User: The target is an MbtH-like domain-containing protein from Actinomycetes, and the binder is a nanobody. Residues are numbered straight along each chain as shown, not by an antibody scheme.

Target sequence: MLSSNPFDDEQGSFFALINDEGQYSLWPTFAAVPDGWTVALGDPSRGVDGGVSRDEAMEFIDREWTTLQPAGKSHA

Starting nanobody, the first reference: EVQLVESGGGQVETGGSLRLSCQASGSILSLMYVAWFRQRPGKEREFVATIFIRLNTITYGSSVKGRFTISRDNAKSTVYLQMNSLKPEDTAVYYCYALSDYSNSWGQGTQVTVSS

Every structure and every outcome discussed here is a model's prediction; none of it has been measured in an experiment. The first mutant carries one swap in CDR3, Y102L. How does it compare with the reference?

Reply: Y102L is predicted to bind about as well as the reference, so the reference stays as it is. The binder's Y102 lies at the edge of the interface, making only slight contact with the target's R54, and L102 does the same. The binder's M32, in CDR1, loses its contact with the target's S25, with no visible effect on the ranking. With so little contact at 102 to begin with, trading an aromatic side chain for an aliphatic one probably changes little.

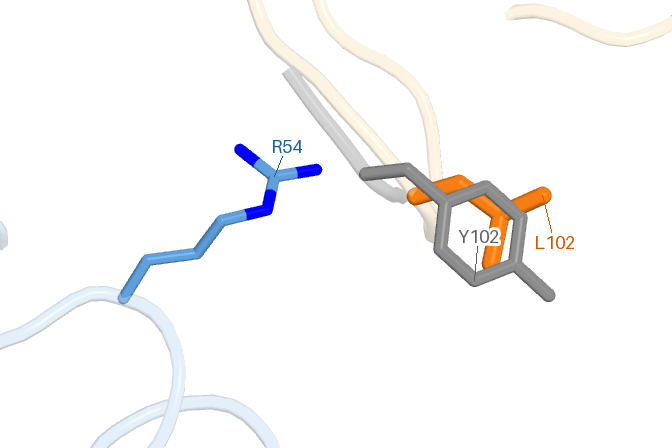
Y102L in close-up beside the target's R54, with the old side chain in gray, the new one in orange and the target in blue. Throughout, dashed lines are the polar contacts of just the one model drawn; the discussion ignores those that don't recur across predictions.

User: The same position again, with a different side chain: Y102M. What happens?

Reply: Again there is no real change in predicted binding, and the swap is not carried forward. M102 grazes the target's R54 much as Y102 did, and no other contact changes. Methionine is flexible and uncharged, so it probably offers R54 nothing that tyrosine lacked.

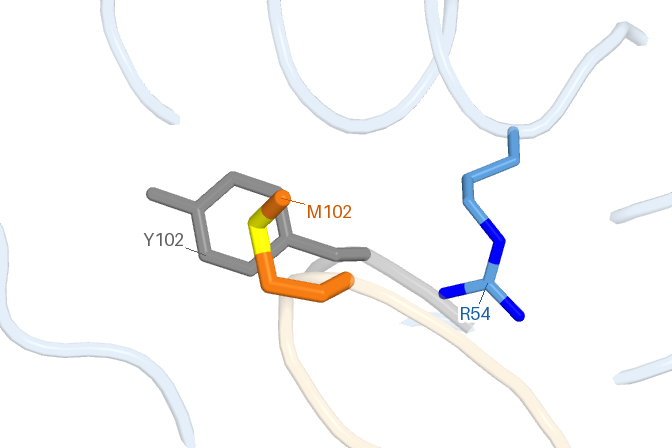
Y102M in close-up, with the target's R54.

User: Now a CDR1 position, with the single swap Y33F. It removes only the tyrosine's hydroxyl group. What does the model say?

Reply: Y33F is a better predicted binder than the reference, and it becomes the new reference. Before the swap, the side chain of Y33 hydrogen-bonds to the backbone of the target's L26 and rests against the target's W27. F33 gives up that hydrogen bond but lies against both W27 and P28. Nearby, the binder's M32 trades the target's S25 for M58, and the binder's Y97 picks up F30. Since this swap is alone, the gain belongs to it. A likely reason is that a purely greasy ring suits the tryptophan and proline here better than one carrying a polar group.

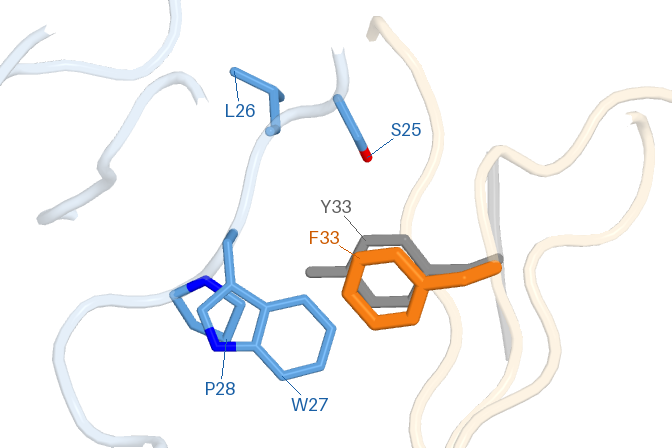
Y33F in close-up, with the target's S25, L26, W27 and P28.

User: On the reference with F33, the next mutant pairs F52N in CDR2 with Y102Q in CDR3. What is the result?

Reply: This pair is predicted to diminish binding severely, and the reference is kept. In the reference, F52 nestles among the target's S25, W27, P34 and W37, while Y102 only skims R54. For the mutant, the model cannot settle on a reliable placement, so its new contacts can't be read. F52N is the more likely culprit, because a small polar side chain is a poor stand-in for an aromatic ring between two tryptophans. The two swaps were not separated, though.

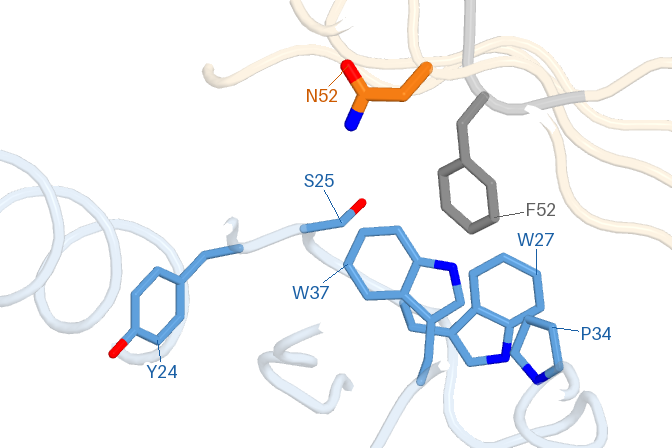
F52N in close-up, with the target's Y24, S25, W27, P34 and W37.

User: Next come three swaps together: M32G in CDR1, and L99F and Y102K in CDR3. How does this mutant rank?

Reply: It is a far poorer predicted binder, and none of the three is kept. M32 had been touching the target's L26 and M58, L99 had been set against F14 and L26, and Y102 had been at the fringe near R54. The mutant has no dependable predicted pose, so what replaces those contacts is unknown. Glycine has no side chain with which to cover L26 and M58, which may be part of the problem, but the blame can't be divided among the three.

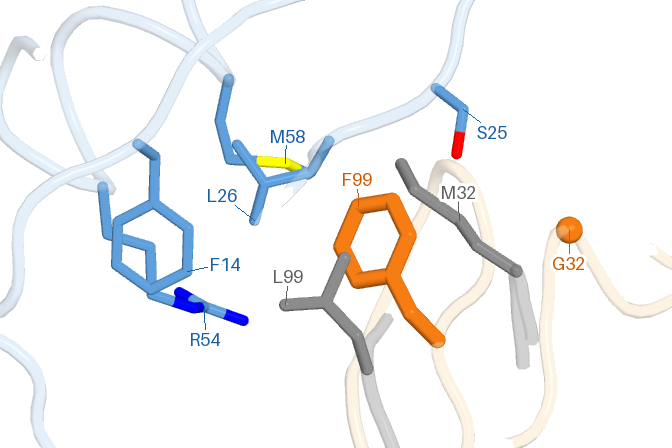
M32G and L99F in close-up, with the target's F14, S25, L26, R54 and M58.

User: What about two neighbors in CDR3, S103E with N104S?

Reply: The model sees no meaningful difference from the reference, which therefore stands. Position 103 hydrogen-bonds to the target's R54 through its backbone, and E103 still does so. N104 also hydrogen-bonds to R54, and S104 keeps that bond. Serine is smaller than asparagine but still polar, which is probably why it can fill the role.

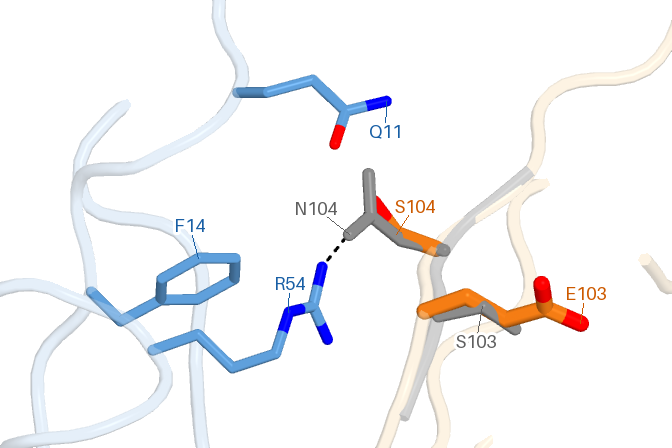
S103E and N104S in close-up, with the target's Q11, F14 and R54.

User: The next mutant changes F33M in CDR1 along with Y97L and L99E in CDR3. Where does it land?

Reply: Far below the reference: the model considers it much less likely to bind, and the reference is unchanged. The swaps affect three greasy contacts, namely F33 on the target's W27 and P28, Y97 on P28 and F30, and L99 on F14 and L26. The mutant's own pose is too uncertain to interpret. L99E looks especially awkward, since it would bring a negative charge to a spot lined by a phenylalanine and a leucine, but the swaps came as a set and can't be judged singly.

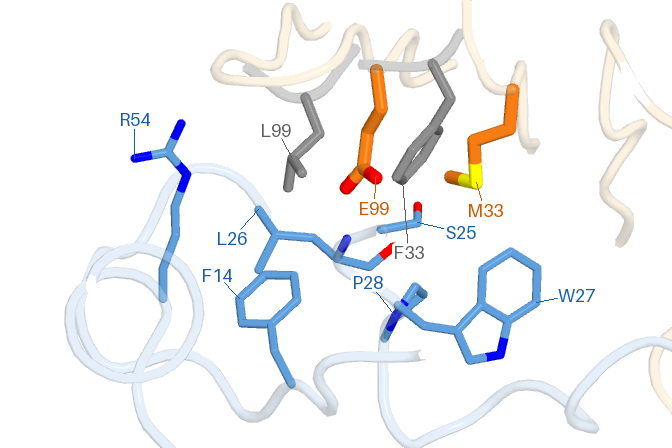
F33M and L99E in close-up, with the target's F14, S25, L26, W27, P28 and R54.

User: Three CDR3 swaps now: Y97N, D101Y and S103D. What is the prediction?

Reply: Binding is predicted to drop sharply, and the reference holds. In the reference, Y97 covers the target's P28 and F30, D101 sits against M58, and S103 gives R54 a backbone hydrogen bond. No trustworthy pose emerges for the mutant, so the fate of each contact is unknown. One plausible weakness is N97, which is small and polar where an aromatic ring had met a proline and a phenylalanine.

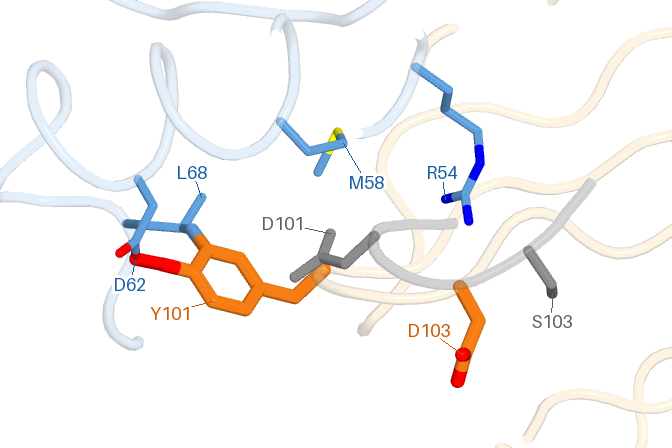
D101Y and S103D in close-up, with the target's R54, M58, D62 and L68.

User: How does D101V fare when it is combined with N104I, again in CDR3?

Reply: The pair makes a poorer predicted binder, so it is dropped. V101 stays against the target's M58 and gains a backbone hydrogen bond to R54. I104, however, leaves R54 and rests on F14 instead. The backbone hydrogen bonds from the binder's S100 and S103 to R54 disappear, and Y97 loses F30, while M32 gains S25. Isoleucine's side chain can't hydrogen-bond at all, which may explain some of the loss, though D101V could also contribute.

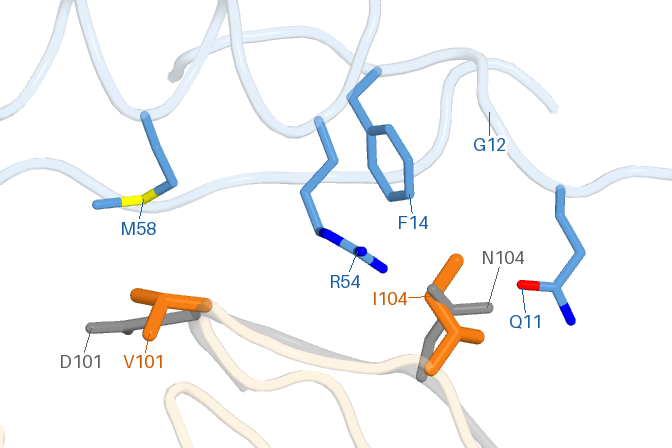
D101V and N104I in close-up, with the target's Q11, G12, F14, R54 and M58.

User: Next is M32W in CDR1 together with Y102E in CDR3. Better, worse or the same?

Reply: This mutant is predicted to boost binding, and both swaps join F33 in the new reference. M32 had touched the target's L26 and M58; W32 reaches S25, L26 and I61. E102 still only brushes R54, as Y102 did. Two framework residues of the binder, Q39 and Y95, lose contact with the target's F7, yet the ranking rises all the same. The broad, greasy surface of tryptophan probably suits this patch, but the mutant alone can't show how much is owed to E102.

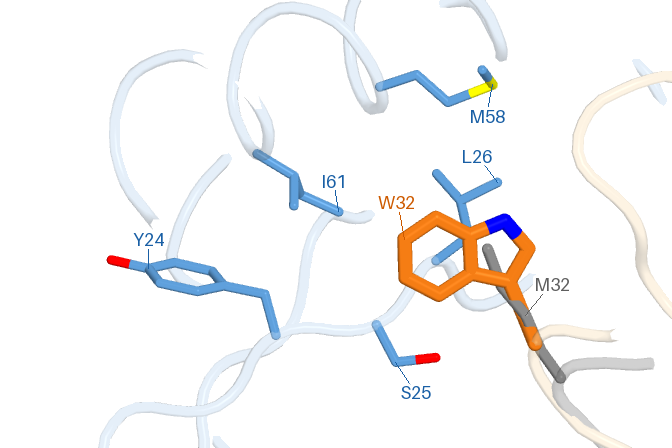
M32W in close-up, with the target's Y24, S25, L26, M58 and I61.

User: Working from that reference, two CDR2 side chains are trimmed: F52L and L55V. What follows?

Reply: The result is a poorer predicted binder, and the reference stays put. F52 had been in contact with the target's S25, W27 and W37; L52 keeps only W37. V55 holds on to Q23 and W37 but loses W65. The binder's T59 also lets go of D35, and backbone hydrogen bonds to R54 vanish at S100 and S103 while one appears at E102. Both new side chains are smaller, so they probably cover the target's tryptophans less well. Which one costs more is not resolved.

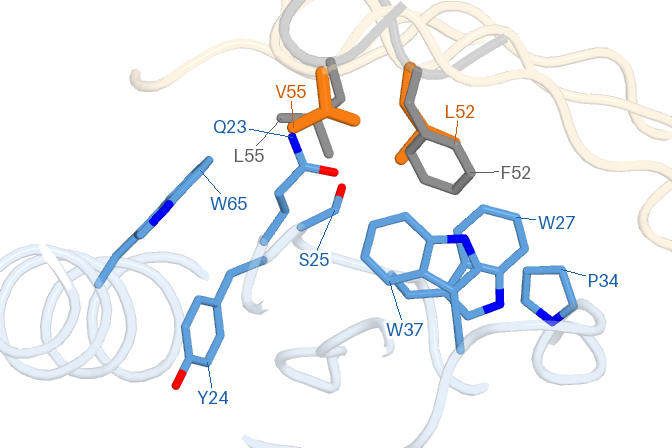
F52L and L55V in close-up, with the target's Q23, Y24, S25, W27, P34, W37 and W65.

User: The next mutant has three swaps: L31F in CDR1, with T57I and I58T in CDR2. What does the model make of it?

Reply: It is a better predicted binder, and all three swaps enter the reference, which already has W32, F33 and E102. Only position 57 shows a change at the interface: T57 lightly touched the target's W37, while I57 lightly touches N19, Q23 and W37. Neither residue 31 nor residue 58 has a lasting contact, before or after. Isoleucine's larger greasy side chain may help at 57, but such light contacts don't fully account for the gain, and the swaps were not tested apart.

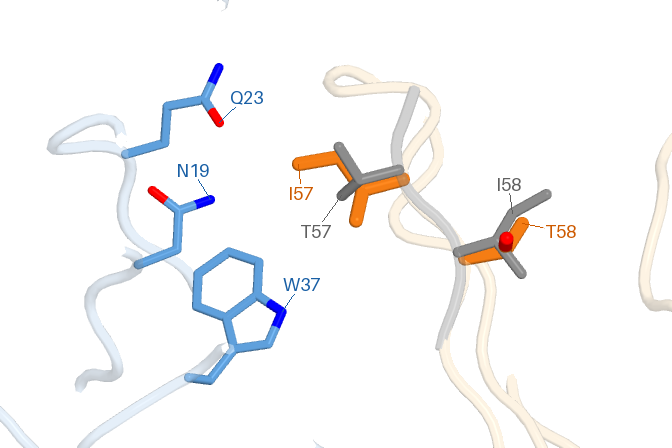
T57I and I58T in close-up, with the target's N19, Q23 and W37.

User: Now Y97R, S100K and S105N, all in CDR3. How do they do together?

Reply: Much worse: the model rates this mutant far less likely to bind, and the reference is retained. Y97 had lain against the target's P28 and F30, S100 had made a backbone hydrogen bond to R54, and S105 had no steady contact. The mutant can't be placed with confidence, so its contacts give no direct explanation. Replacing an aromatic ring with a charged arginine beside P28 and F30 is one likely handicap, with the other two swaps still under suspicion.

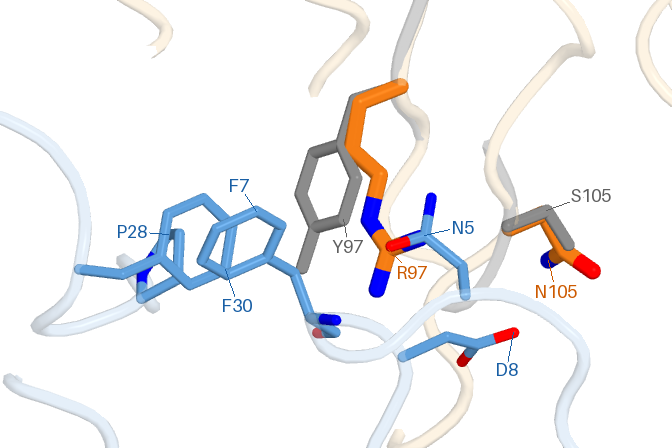
Y97R and S105N, with the mutant laid onto the earlier design's pose, near the target's N5, F7, D8, P28 and F30.

User: What if T50V in CDR2 is joined with N104W in CDR3?

Reply: Predicted binding diminishes, and neither swap is kept. V50 remains against the target's W27, just as T50 was. The visible change is at 104, where tryptophan gives up the hydrogen bond to R54 and settles on G12 and F14. Backbone hydrogen bonds to R54 also move, from the binder's S100 and S103 to D101 and E102. As with N104I, greasy contact with F14 seems not to make up for the lost polar partner, although T50V can't be fully cleared.

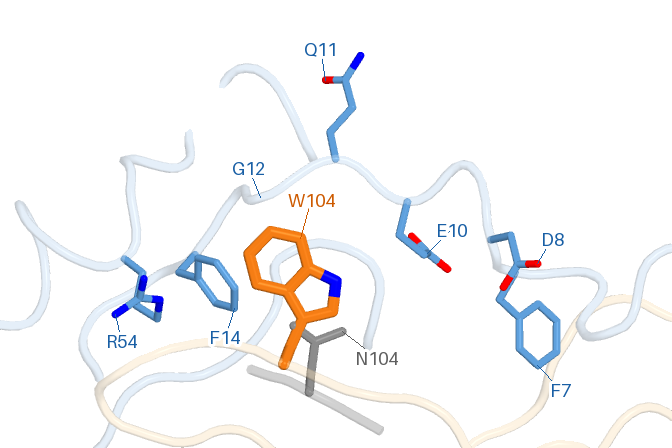
N104W in close-up, with the target's F7, D8, E10, Q11, G12, F14 and R54.

User: Position 102 comes up again, this time alone: E102W. What changes?

Reply: E102W is a poorer predicted binder, and E102 stays. Both side chains make only marginal contact with the target's R54, and no other contact changes, so the contacts themselves don't explain the result. Charge might: glutamate is negative and R54 is positive, so even a loose attraction would be lost with tryptophan.

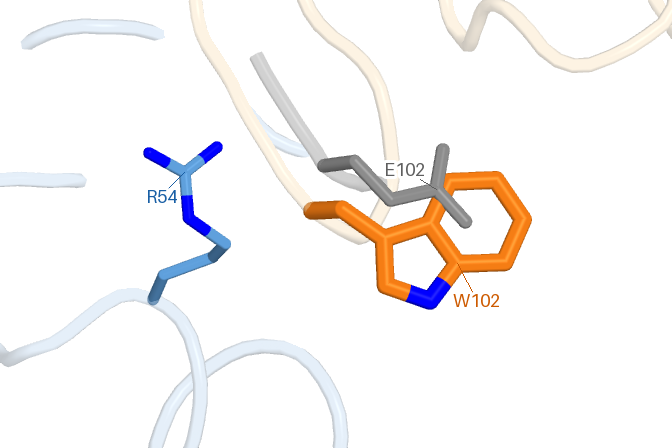
E102W in close-up, with the target's R54.

User: And a single swap in CDR2, L55F, which adds a ring?

Reply: The model expects weaker binding, and the reference is unchanged. F55 keeps the contacts L55 had with the target's Q23, W37 and W65, and adds Y24. Meanwhile the salt bridge between the binder's K65 and the target's D35 is lost. The bulkier ring may disturb its surroundings enough to cancel what it gains, so more contact at one position does not guarantee a better ranking.

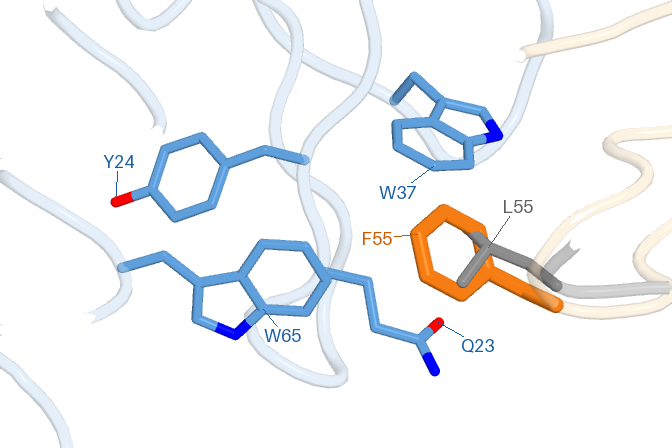
L55F in close-up, with the target's Q23, Y24, W37 and W65.

User: The next mutant combines W32V in CDR1 with I57W in CDR2. How does it rank?

Reply: It ranks far lower as a predicted binder, and W32 and I57 both remain. V32 has only faint contact with the target's S25 and L26 and no longer reaches I61. W57 makes firmer contact than I57 did, meeting N19, G36 and W37. The binder's framework also gains contacts with N5, through Y95 and the backbone of G107. None of this rescues the mutant. Valine is probably too small to replace the tryptophan at 32, though I57W may do harm as well.

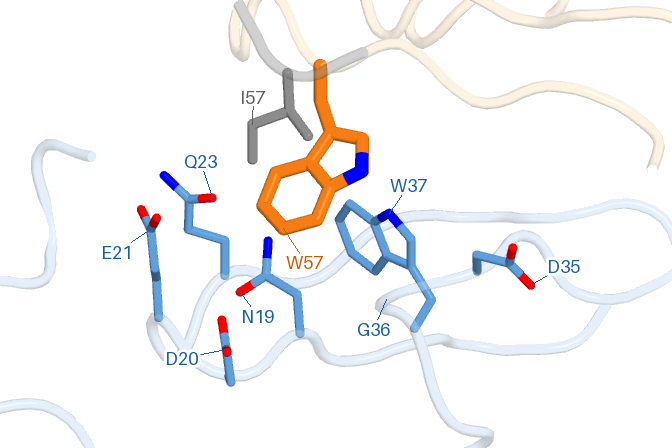
I57W in close-up, with the target's N19, D20, E21, Q23, D35, G36 and W37.

User: Three CDR3 swaps next: L99F, S103Q and S105T. What is predicted?

Reply: A large loss of binding, so the reference is not replaced. F99 still meets the target's F14 and L26 and adds R54, but Q103 only skims R54 without the backbone hydrogen bond, and T105 makes no steady contact, like S105. The whole pose shifts. The binder's F33 leaves W27 for F14 and F30, W32 loses I61, F37 loses A31, and R45 forms a salt bridge with D8. A ring at 99 may be too bulky for the original arrangement, but with three swaps and a moved pose, that is only a guess.

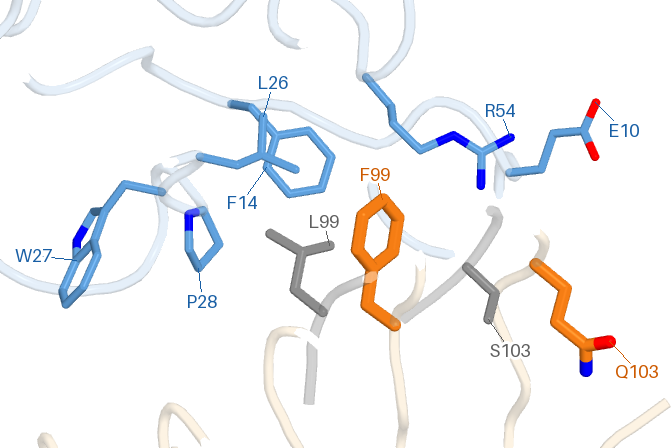
L99F and S103Q in close-up, with the target's E10, F14, L26, W27, P28 and R54.

User: Which design is the overall best, and what does this target want from a binder?

Reply: The best is the reference as it now stands, with L31F, M32W, Y33F, T57I, I58T and Y102E. It is predicted to bind far better than the starting nanobody, though the model is only moderately confident in its interface.

Best design: EVQLVESGGGQVETGGSLRLSCQASGSILSFWFVAWFRQRPGKEREFVATIFIRLNITTYGSSVKGRFTISRDNAKSTVYLQMNSLKPEDTAVYYCYALSDESNSWGQGTQVTVSS

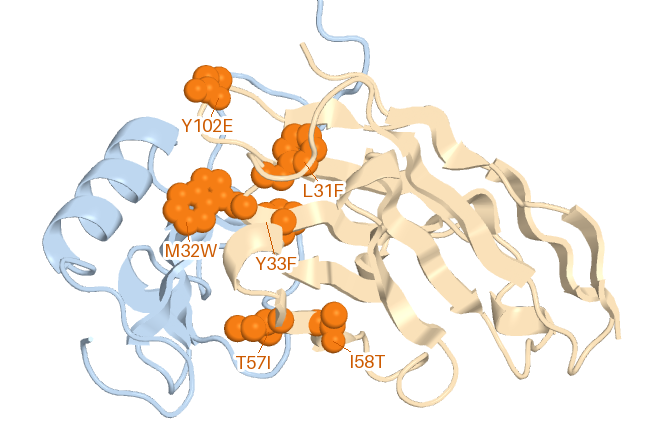
The whole complex of the final design, with the target in pale blue, the binder in pale orange and the side chains that differ from the start as orange spheres.

The predictions favor a binder that covers a greasy surface on the target and also satisfies R54. At the center, F33 lies against the target's W27 and P28, and the phenylalanine is favored over tyrosine by a direct comparison. Beside it, a large aromatic residue at 32 looks best, with W32 meeting S25, L26 and I61. In CDR2, F52 should stay aromatic to fill the space around W27, P34 and W37. L55 appears to have the right size: phenylalanine alone ranks lower, and valine lost in company with F52L. A medium-sized greasy residue, isoleucine, is the best seen at 57, though its own share of the gain is unknown.

In CDR3, the predictions favor keeping Y97 against P28 and F30, and L99 against F14 and L26. Every replacement at these two positions fell far behind, but always alongside other swaps. R54 calls for polar partners: backbone hydrogen bonds from S100 and S103, and a small polar side chain at 104, where asparagine and serine both serve. At 102, glutamate is favored over tryptophan despite its slight contact.

What to avoid, by the same predictions, is polar or charged side chains in the greasy patches, large greasy ones at 104, and extra bulk at 55. Small residues at 32 and 52 also look unwise, though those swaps were never tested alone.